User: The target is the rhodanese domain of mouse dual specificity protein phosphatase 8.

Target sequence: GPGGPLVIDSRSFVEYNSCHVLSSVNICCSKLVKRRLQQGKVTIAELIQPATRSQVDATEPQDVVVYDQSTRDASVLAADSFLSILLSKLDGCFDSVAILTGGFATFSSCFPGLCE

Starting nanobody: QVQLQESGGGLVQPGGSLRLSCAASGFTFFSFADNWVRQAPEKGLEWVSAITYTRGRTYYKDSVKGRFTVSRDNAKNTLYLQMNSLKPEDAAQYYCAKLDIGSIDGEIYRGQGTQVTVSS

Predicted starting complex, target first:
Amino acid sequence: GPGGPLVIDSRSFVEYNSCHVLSSVNICCSKLVKRRLQQGKVTIAELIQPATRSQVDATEPQDVVVYDQSTRDASVLAADSFLSILLSKLDGCFDSVAILTGGFATFSSCFPGLCE
Amino acid sequence: QVQLQESGGGLVQPGGSLRLSCAASGFTFFSFADNWVRQAPEKGLEWVSAITYTRGRTYYKDSVKGRFTVSRDNAKNTLYLQMNSLKPEDAAQYYCAKLDIGSIDGEIYRGQGTQVTVSS
């Protein structure tokens, strides 16, 4: 049957390893990753391939949800913020892209059983 | 527009059973998981149970494992919670909660809730 949305955790490696949304993929928030995305030197597929090889290889383009720690409204993000840049790059790759309103803080408070 | 309607609450004796339903409409995108949450008077919202959309895996708060069963009928777009062996601490307003990933904000939606009362 059809797969669900791809869930992307855009937080740091330490935050992701501590606790994250079930089955989410980390695109680690770092200065290097941010710069390479901005310069077109790395693609989204390359960033997630080690964690989602079978998903990326086996799935058609799908809908994506992305989250950071606490963003509620993507429209007020600074244009050079990691999440803003990431959303821009994802929009070119997938049918629809949205954020989890309030980020991991809100999600884990509301749905602790869906975190690992 | 997105709408959720919970039903099936009521008054039961300890040890009794209830089956809650949540009818959903207006969603433009499938949620990651469908959830039951509850709120007792003067308490915050408490997550109870979830069923994931893709594989139908179920998850439960420890205190309800073995007593509650979450399920979903995709054809009717309806979420269920079978509650057995009810205890006074289960008394609460129960809500279904969904995340509509197709909306610009990825909003978390809840209905008006349905009241479960367990008489001593």
């Amino acid at each position: 049957g059809p797969g669900g949305p791809l869930v992307i955790d855009s937080r740091s490696f330490v935050e992701y390893n501590s606790c994250h949304v079930l089955s989410s993929v980390n695109i680690c928030c770092s200065k290097l990753v941010k710069r390479r995305l901005q310069q077109g030197k790395v693609t989204i597929a390359e960033l997630i391939q080690p964690a989602t090889r079978s998903q990326v290889d086996a799935t058609e383009p799908q809908d994506v949800v992305v989250y950071d720690q606490s963003t509620r409204d993507a429209s007020v993000l600074a244009a050079d913020s990691f999440l803003s840049i990431l959303l821009s790059k994802l929009d070119g790759c997938f049918d629809s892209v949205a954020i989890l309103t309030g980020g991991f803080a809100t999600f884990s408070s509301c749905f602790p059983g869906l975190c690992e | 527009q997105v709408q959720l309607q919970e039903s099936g609450g009521g008054l039961v004796q300890p040890g009794g059973s209830l089956r809650l339903s949540c009818a959903a409409s207006g969603f433009t995108f499938f949620s990651f998981a469908d959830n039951w949450v509850r709120q007792a008077p003067e308490k915050g919202l408490e997550w109870v149970s979830a069923i994931t959309y893709t594989r139908g895996r179920t998850y439960y708060k420890d205190s309800v494992k073995g007593r509650f069963t979450v399920s979903r009928d995709n054809a009717k777009n309806t979420l269920y919670l079978q509650m057995n062996s009810l205890k006074p601490e289960d008394a609460a307003q129960y809500y279904c909660a969904k995340l509509d990933i197709g909306s610009i904000d990825g909003e978390i939606y809840r209905g008006q809730g349905t009241q479960v009362t367990v008489s001593s």

Model: All structures and effects here are computed predictions, judged at the binding interface, rather than measurements.

User: Numbering each chain sequentially, what does F32L+Y59W do to the nanobody?

Model: Predicted binding is reduced. In the parent, CDR1's F32 sits against the target's hydrophobic V7, V21, F107 and L114, while CDR2's Y59 meets target L22 and L114. The mutant cannot be placed reliably, so its contacts are unknown and neither substitution can be singled out.

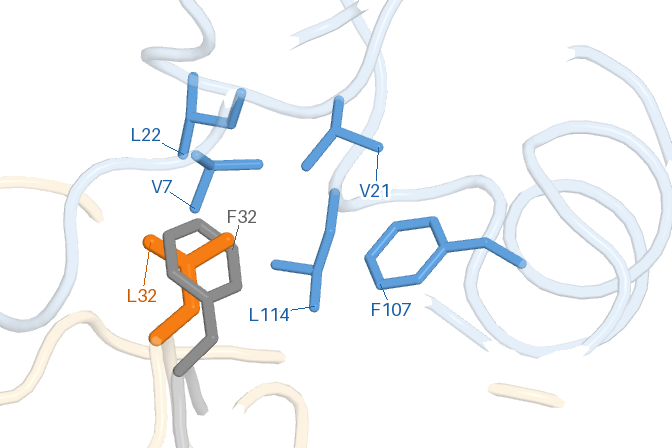
F32L is shown with target V7, V21, F107 and L114, with the old side chain gray, the new one orange and target residues blue. Only one of the repeated predictions is pictured each time, with dashes for its possible hydrogen bonds; a bond that most other predictions lack is treated as absent in the text.

User: What about A50I+I101N+G106L?

Model: The modelled interaction gets weaker. Originally, CDR2's A50 touches target L114; in CDR3, I101 meets target P5 and V65, and G106 grazes target I99 and T101. Added bulk or lost hydrophobic contact might be responsible, but there is no dependable model of this complex.

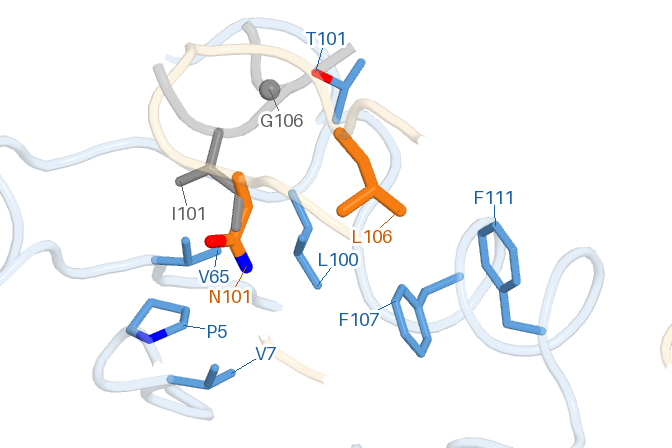
I101N and G106L appear with target P5, V65, L100 and T101.

User: And T54S+S103R+G106A?

Model: Predicted binding is greatly improved, and this mutant becomes the parent. A106 now rests against target V65 and L100 and forms backbone hydrogen bonds with target I99 and T101. Nearby, the binder's I104 gains a backbone bond to target I99, and its E107 contacts target T101. Positions 54 in CDR2 and 103 in CDR3 only brush the target before and after. Alanine, less flexible than glycine, may settle CDR3 along the target's strand, though its effect is not isolated.

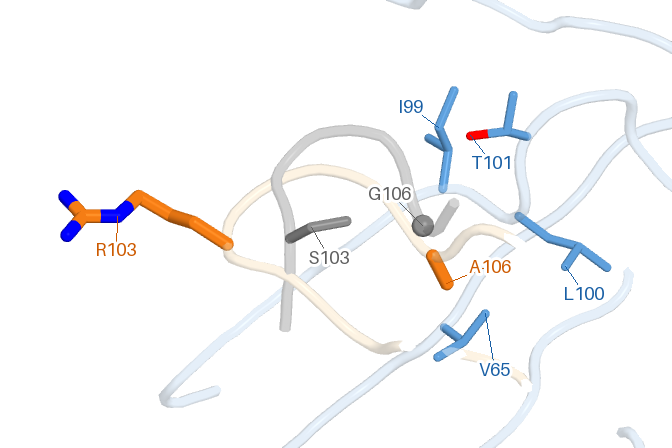
G106A and S103R are shown with target V65, I99, L100 and T101.

User: How does A33S fare on this parent?

Model: It is predicted to be very damaging. A33 in CDR1 lies against target L114, which serine hardly touches, although the binder's L99 gains contact with target F107. A small hydrophobic contact may matter here in this particular parent.

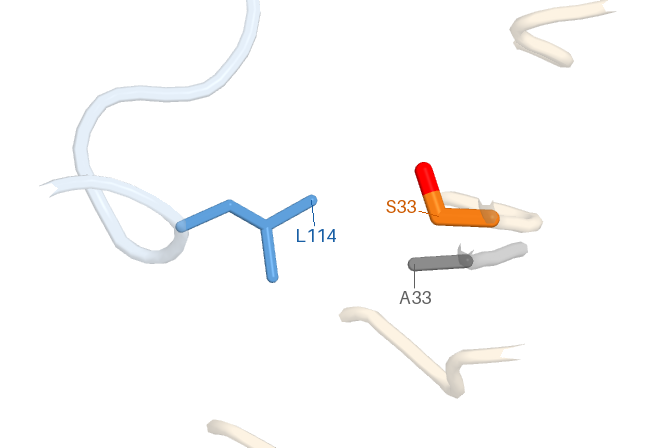
A33S is drawn beside target L114.

User: What happens with F30L+N35A in CDR1?

Model: The modelled interaction gets much weaker. F30 covers target G4 and P5, whereas leucine keeps only P5. Position 35 still meets target F111, but the framework's W47 loses that contact, while the binder's F32 picks up target P5. Both side chains shrink, so looser packing at either site is plausible.

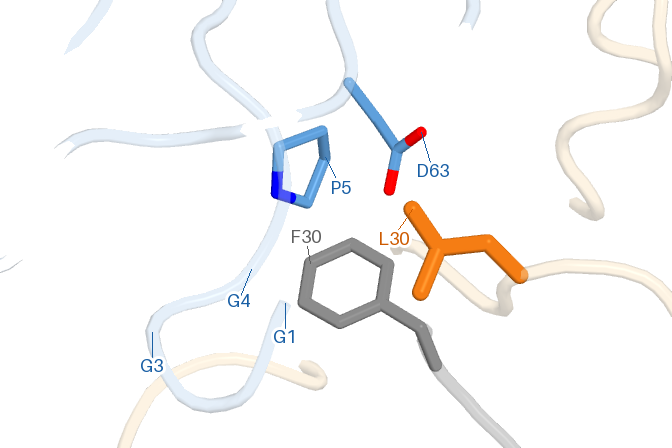
F30L appears with target G4, P5 and D63.

User: What does L99W+A106L+I108L do in CDR3?

Model: It sharply reduces predicted binding. The parent's L99 touches target L100, its A106 lies close against the target's strand, and its I108 meets target C110 and F111. No reliable bound arrangement emerges. Crowding by W99 or L106 is possible, but the substitutions cannot be separated.

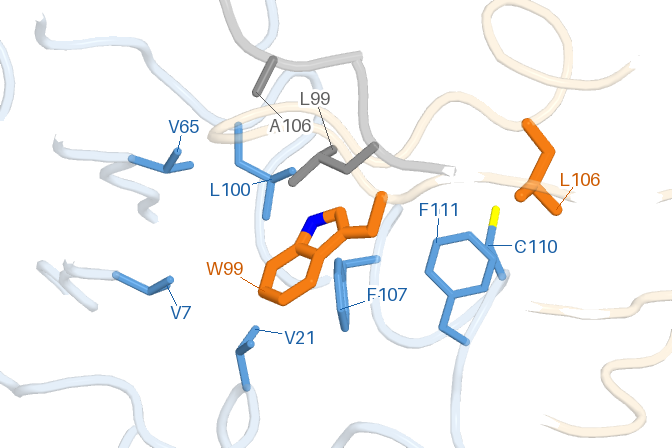
A106L and L99W are laid onto the parent's pose, with target V65, L100, F107 and F111.

User: And N35L alone?

Model: This is predicted to be highly damaging. N35 contacts target F111, and with leucine the nanobody has no convincing placement. Leucine might seem a natural partner for an aromatic ring, but this site may depend on asparagine's shape or polarity.

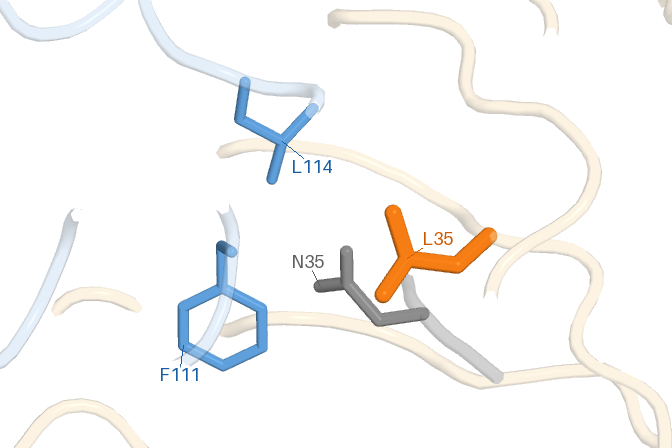
N35L is shown with target F111 and L114.

User: How about E107S?

Model: The modelled interaction becomes far weaker. E107 in CDR3 leans on target T101 and hydrogen-bonds to it, while serine makes no lasting contact. It is probably too short to reach.

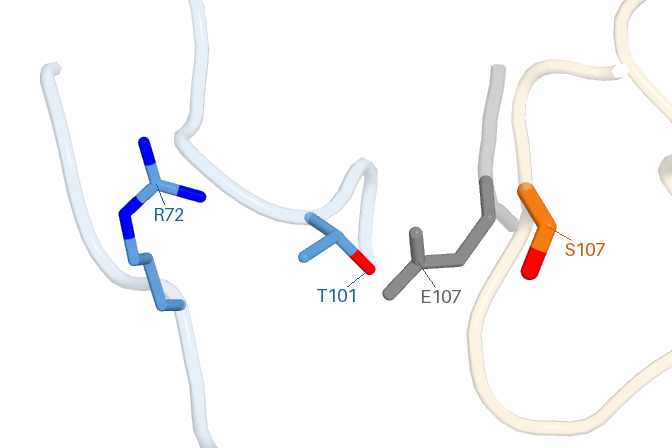
E107S is drawn with target R72 and T101.

User: What comes of F32L+N35L+A97Y?

Model: Predicted binding is greatly reduced. The parent's F32 covers the target patch around V7 and F107, while N35 and CDR3's A97 both touch target F111. The mutant's contacts are too uncertain to describe. N35L has a similar outcome alone, so this says little about the other two.

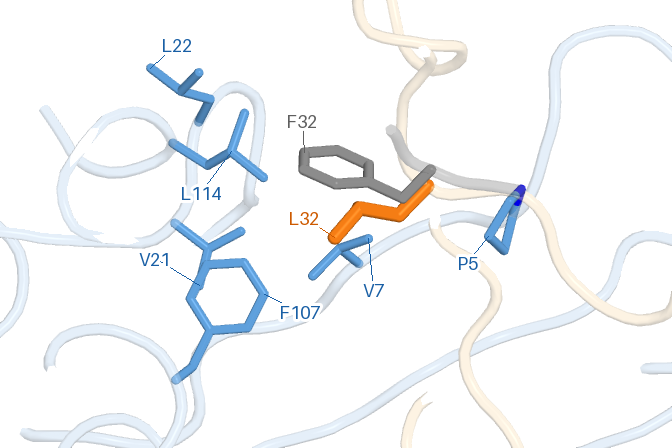
F32L appears among target V7, V21, F107 and L114.

User: What about L99I?

Model: The modelled interaction gets much weaker. This CDR3 residue trades target L100 for F107 and F111, and the binder's E107 stops packing against target T101. Isoleucine branches closer to the backbone, which may shift the loop despite its similar hydrophobicity.

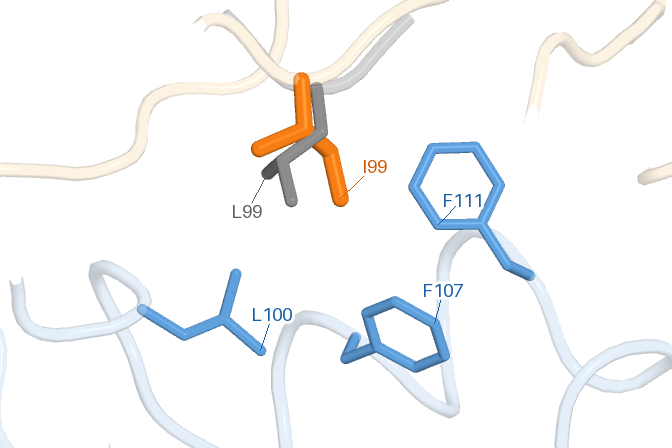
L99I is shown with target L100, F107 and F111.

User: And F30Y+I104R?

Model: The pair is predicted to be advantageous and is carried forward. In CDR1, position 30 moves from target G4 and P5 to G1 and D63, where tyrosine's hydroxyl may suit the acidic side chain. In CDR3, R104 keeps the backbone bond to target I99, and further models of this design show it forming a salt bridge with target D91. Either substitution could supply the gain.

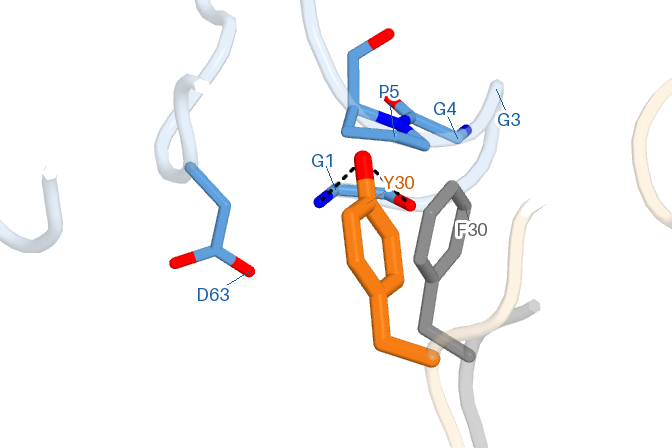
F30Y is drawn with target G1, G4, P5 and D63.

User: What does D100I do?

Model: The modelled interaction gets stronger, making this the parent. Neither residue at this CDR3 position keeps in contact with the target. Elsewhere, the binder's F32 gains target P5 and its L99 gains target F107, while its A106 loses target L100. The effect may be indirect; the contacts do not clearly explain it.

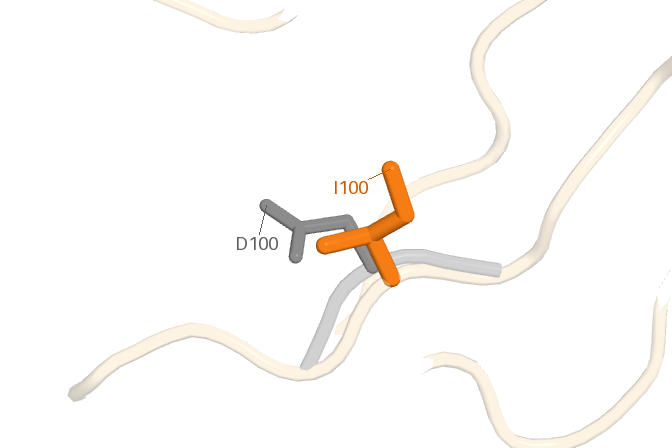
D100I is shown with no target residue near enough to draw.

User: How does A50I+R104W+E107Q fare?

Model: Predicted binding is strongly reduced. W104 keeps the backbone bond but loses the salt bridge to target D91, while Q107 rests on target T101. The larger I50 reaches beyond target L114 to F111 and G113. Target F111 exchanges the binder's W47 and A97 for A33 and L99, and the binder's F32 loses target V21. The lost charge pair or this rearrangement may outweigh the new contacts.

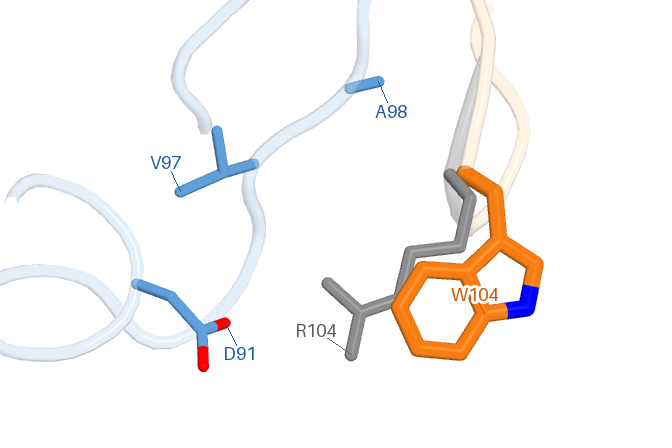
R104W appears with target D91, V97 and A98.

User: What does A33S do on the current parent?

Model: Here it is predicted to be tolerated, with little change, and the parent stays. A33 now only grazes target L114, and serine similarly brushes target F111 and L114. Unlike in the earlier parent, there seems to be little packing to lose.

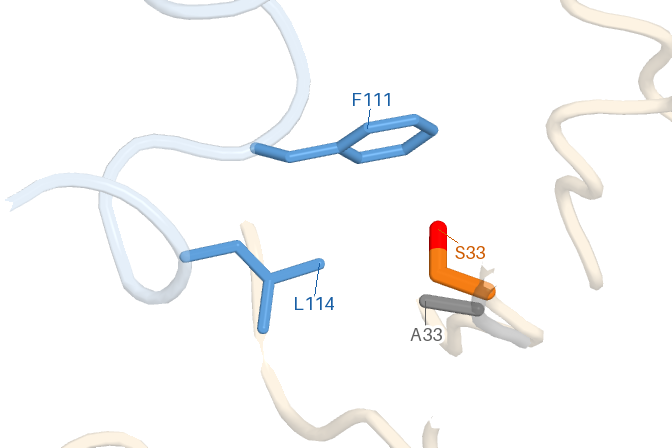
A33S is drawn with target F111 and L114.

User: And I101V?

Model: Predicted binding is essentially unchanged, and I101 is kept. The shorter valine holds target V65 but loses P5. The binder's A106 regains target L100, while its F32 loses target V21, so the shifts may roughly cancel.

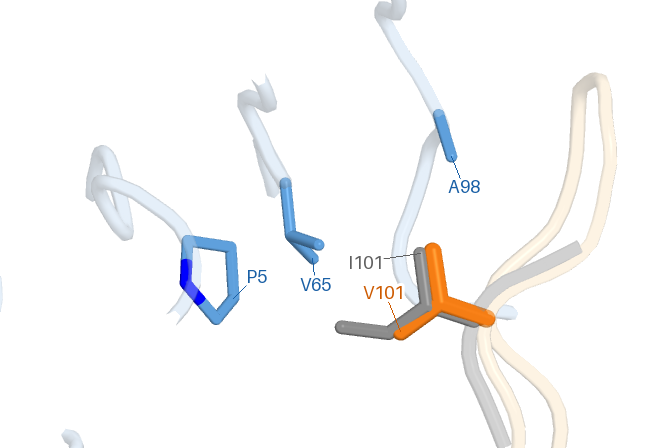
I101V is shown with target P5, V65 and A98.

User: What about R104Y+I108M?

Model: The modelled interaction is far weaker. M108 retains target C110 and F111, and Y104 retains the backbone bond, but the salt bridge to target D91 disappears. Both mutants with an aromatic residue at 104 share that loss, suggesting the charge matters, although neither tests it alone.

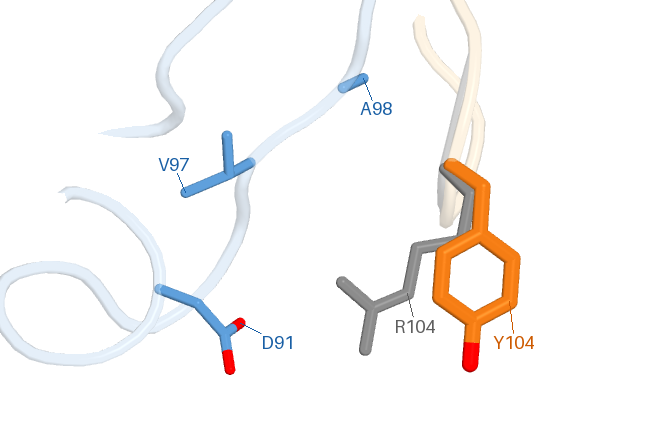
R104Y appears with target D91, V97 and A98.

User: Which design is best overall?

Model: The one carrying F30Y+T54S+D100I+S103R+I104R+G106A. Its predicted binding is greatly improved over the start, and its interface is modelled with confidence.

Final sequence: QVQLQESGGGLVQPGGSLRLSCAASGFTFYSFADNWVRQAPEKGLEWVSAITYSRGRTYYKDSVKGRFTVSRDNAKNTLYLQMNSLKPEDAAQYYCAKLIIGRRDAEIYRGQGTQVTVSS

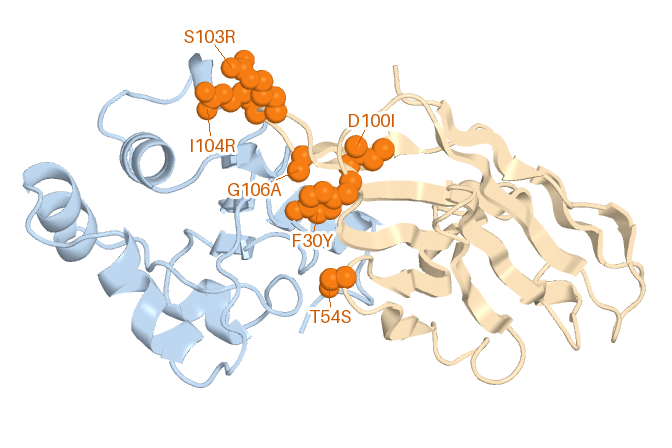
The whole final complex is shown with the target pale blue, the binder pale orange and side chains that differ from the start as orange spheres.

User: What does this target want from a binder?

Model: The predictions favor a CDR3 whose backbone pairs with target I99 and T101, with a small alanine at 106. Around it, they favor positively charged R104 opposite target D91, leucine at 99, glutamate over serine at 107, isoleucine over aspartate at 100, and isoleucine or valine at 101 against target V65.

The preferred models also cover the target's hydrophobic surface. The binder's aromatic F32 meets target V7, V21 and F107; its N35, W47, A97 and I108 surround target F111; and its A50 and Y59 meet target L114. The binder's Y30 adds a ring against target P5 and a hydrogen bond to target D63.

The clearest substitutions to avoid are N35L, L99I and E107S, each predicted to be very damaging alone, while A33S depends on the parent. Leucine at 32, extra bulk at 50 or 106, and aromatics at 104 also look unfavorable, though that evidence comes only from combined substitutions.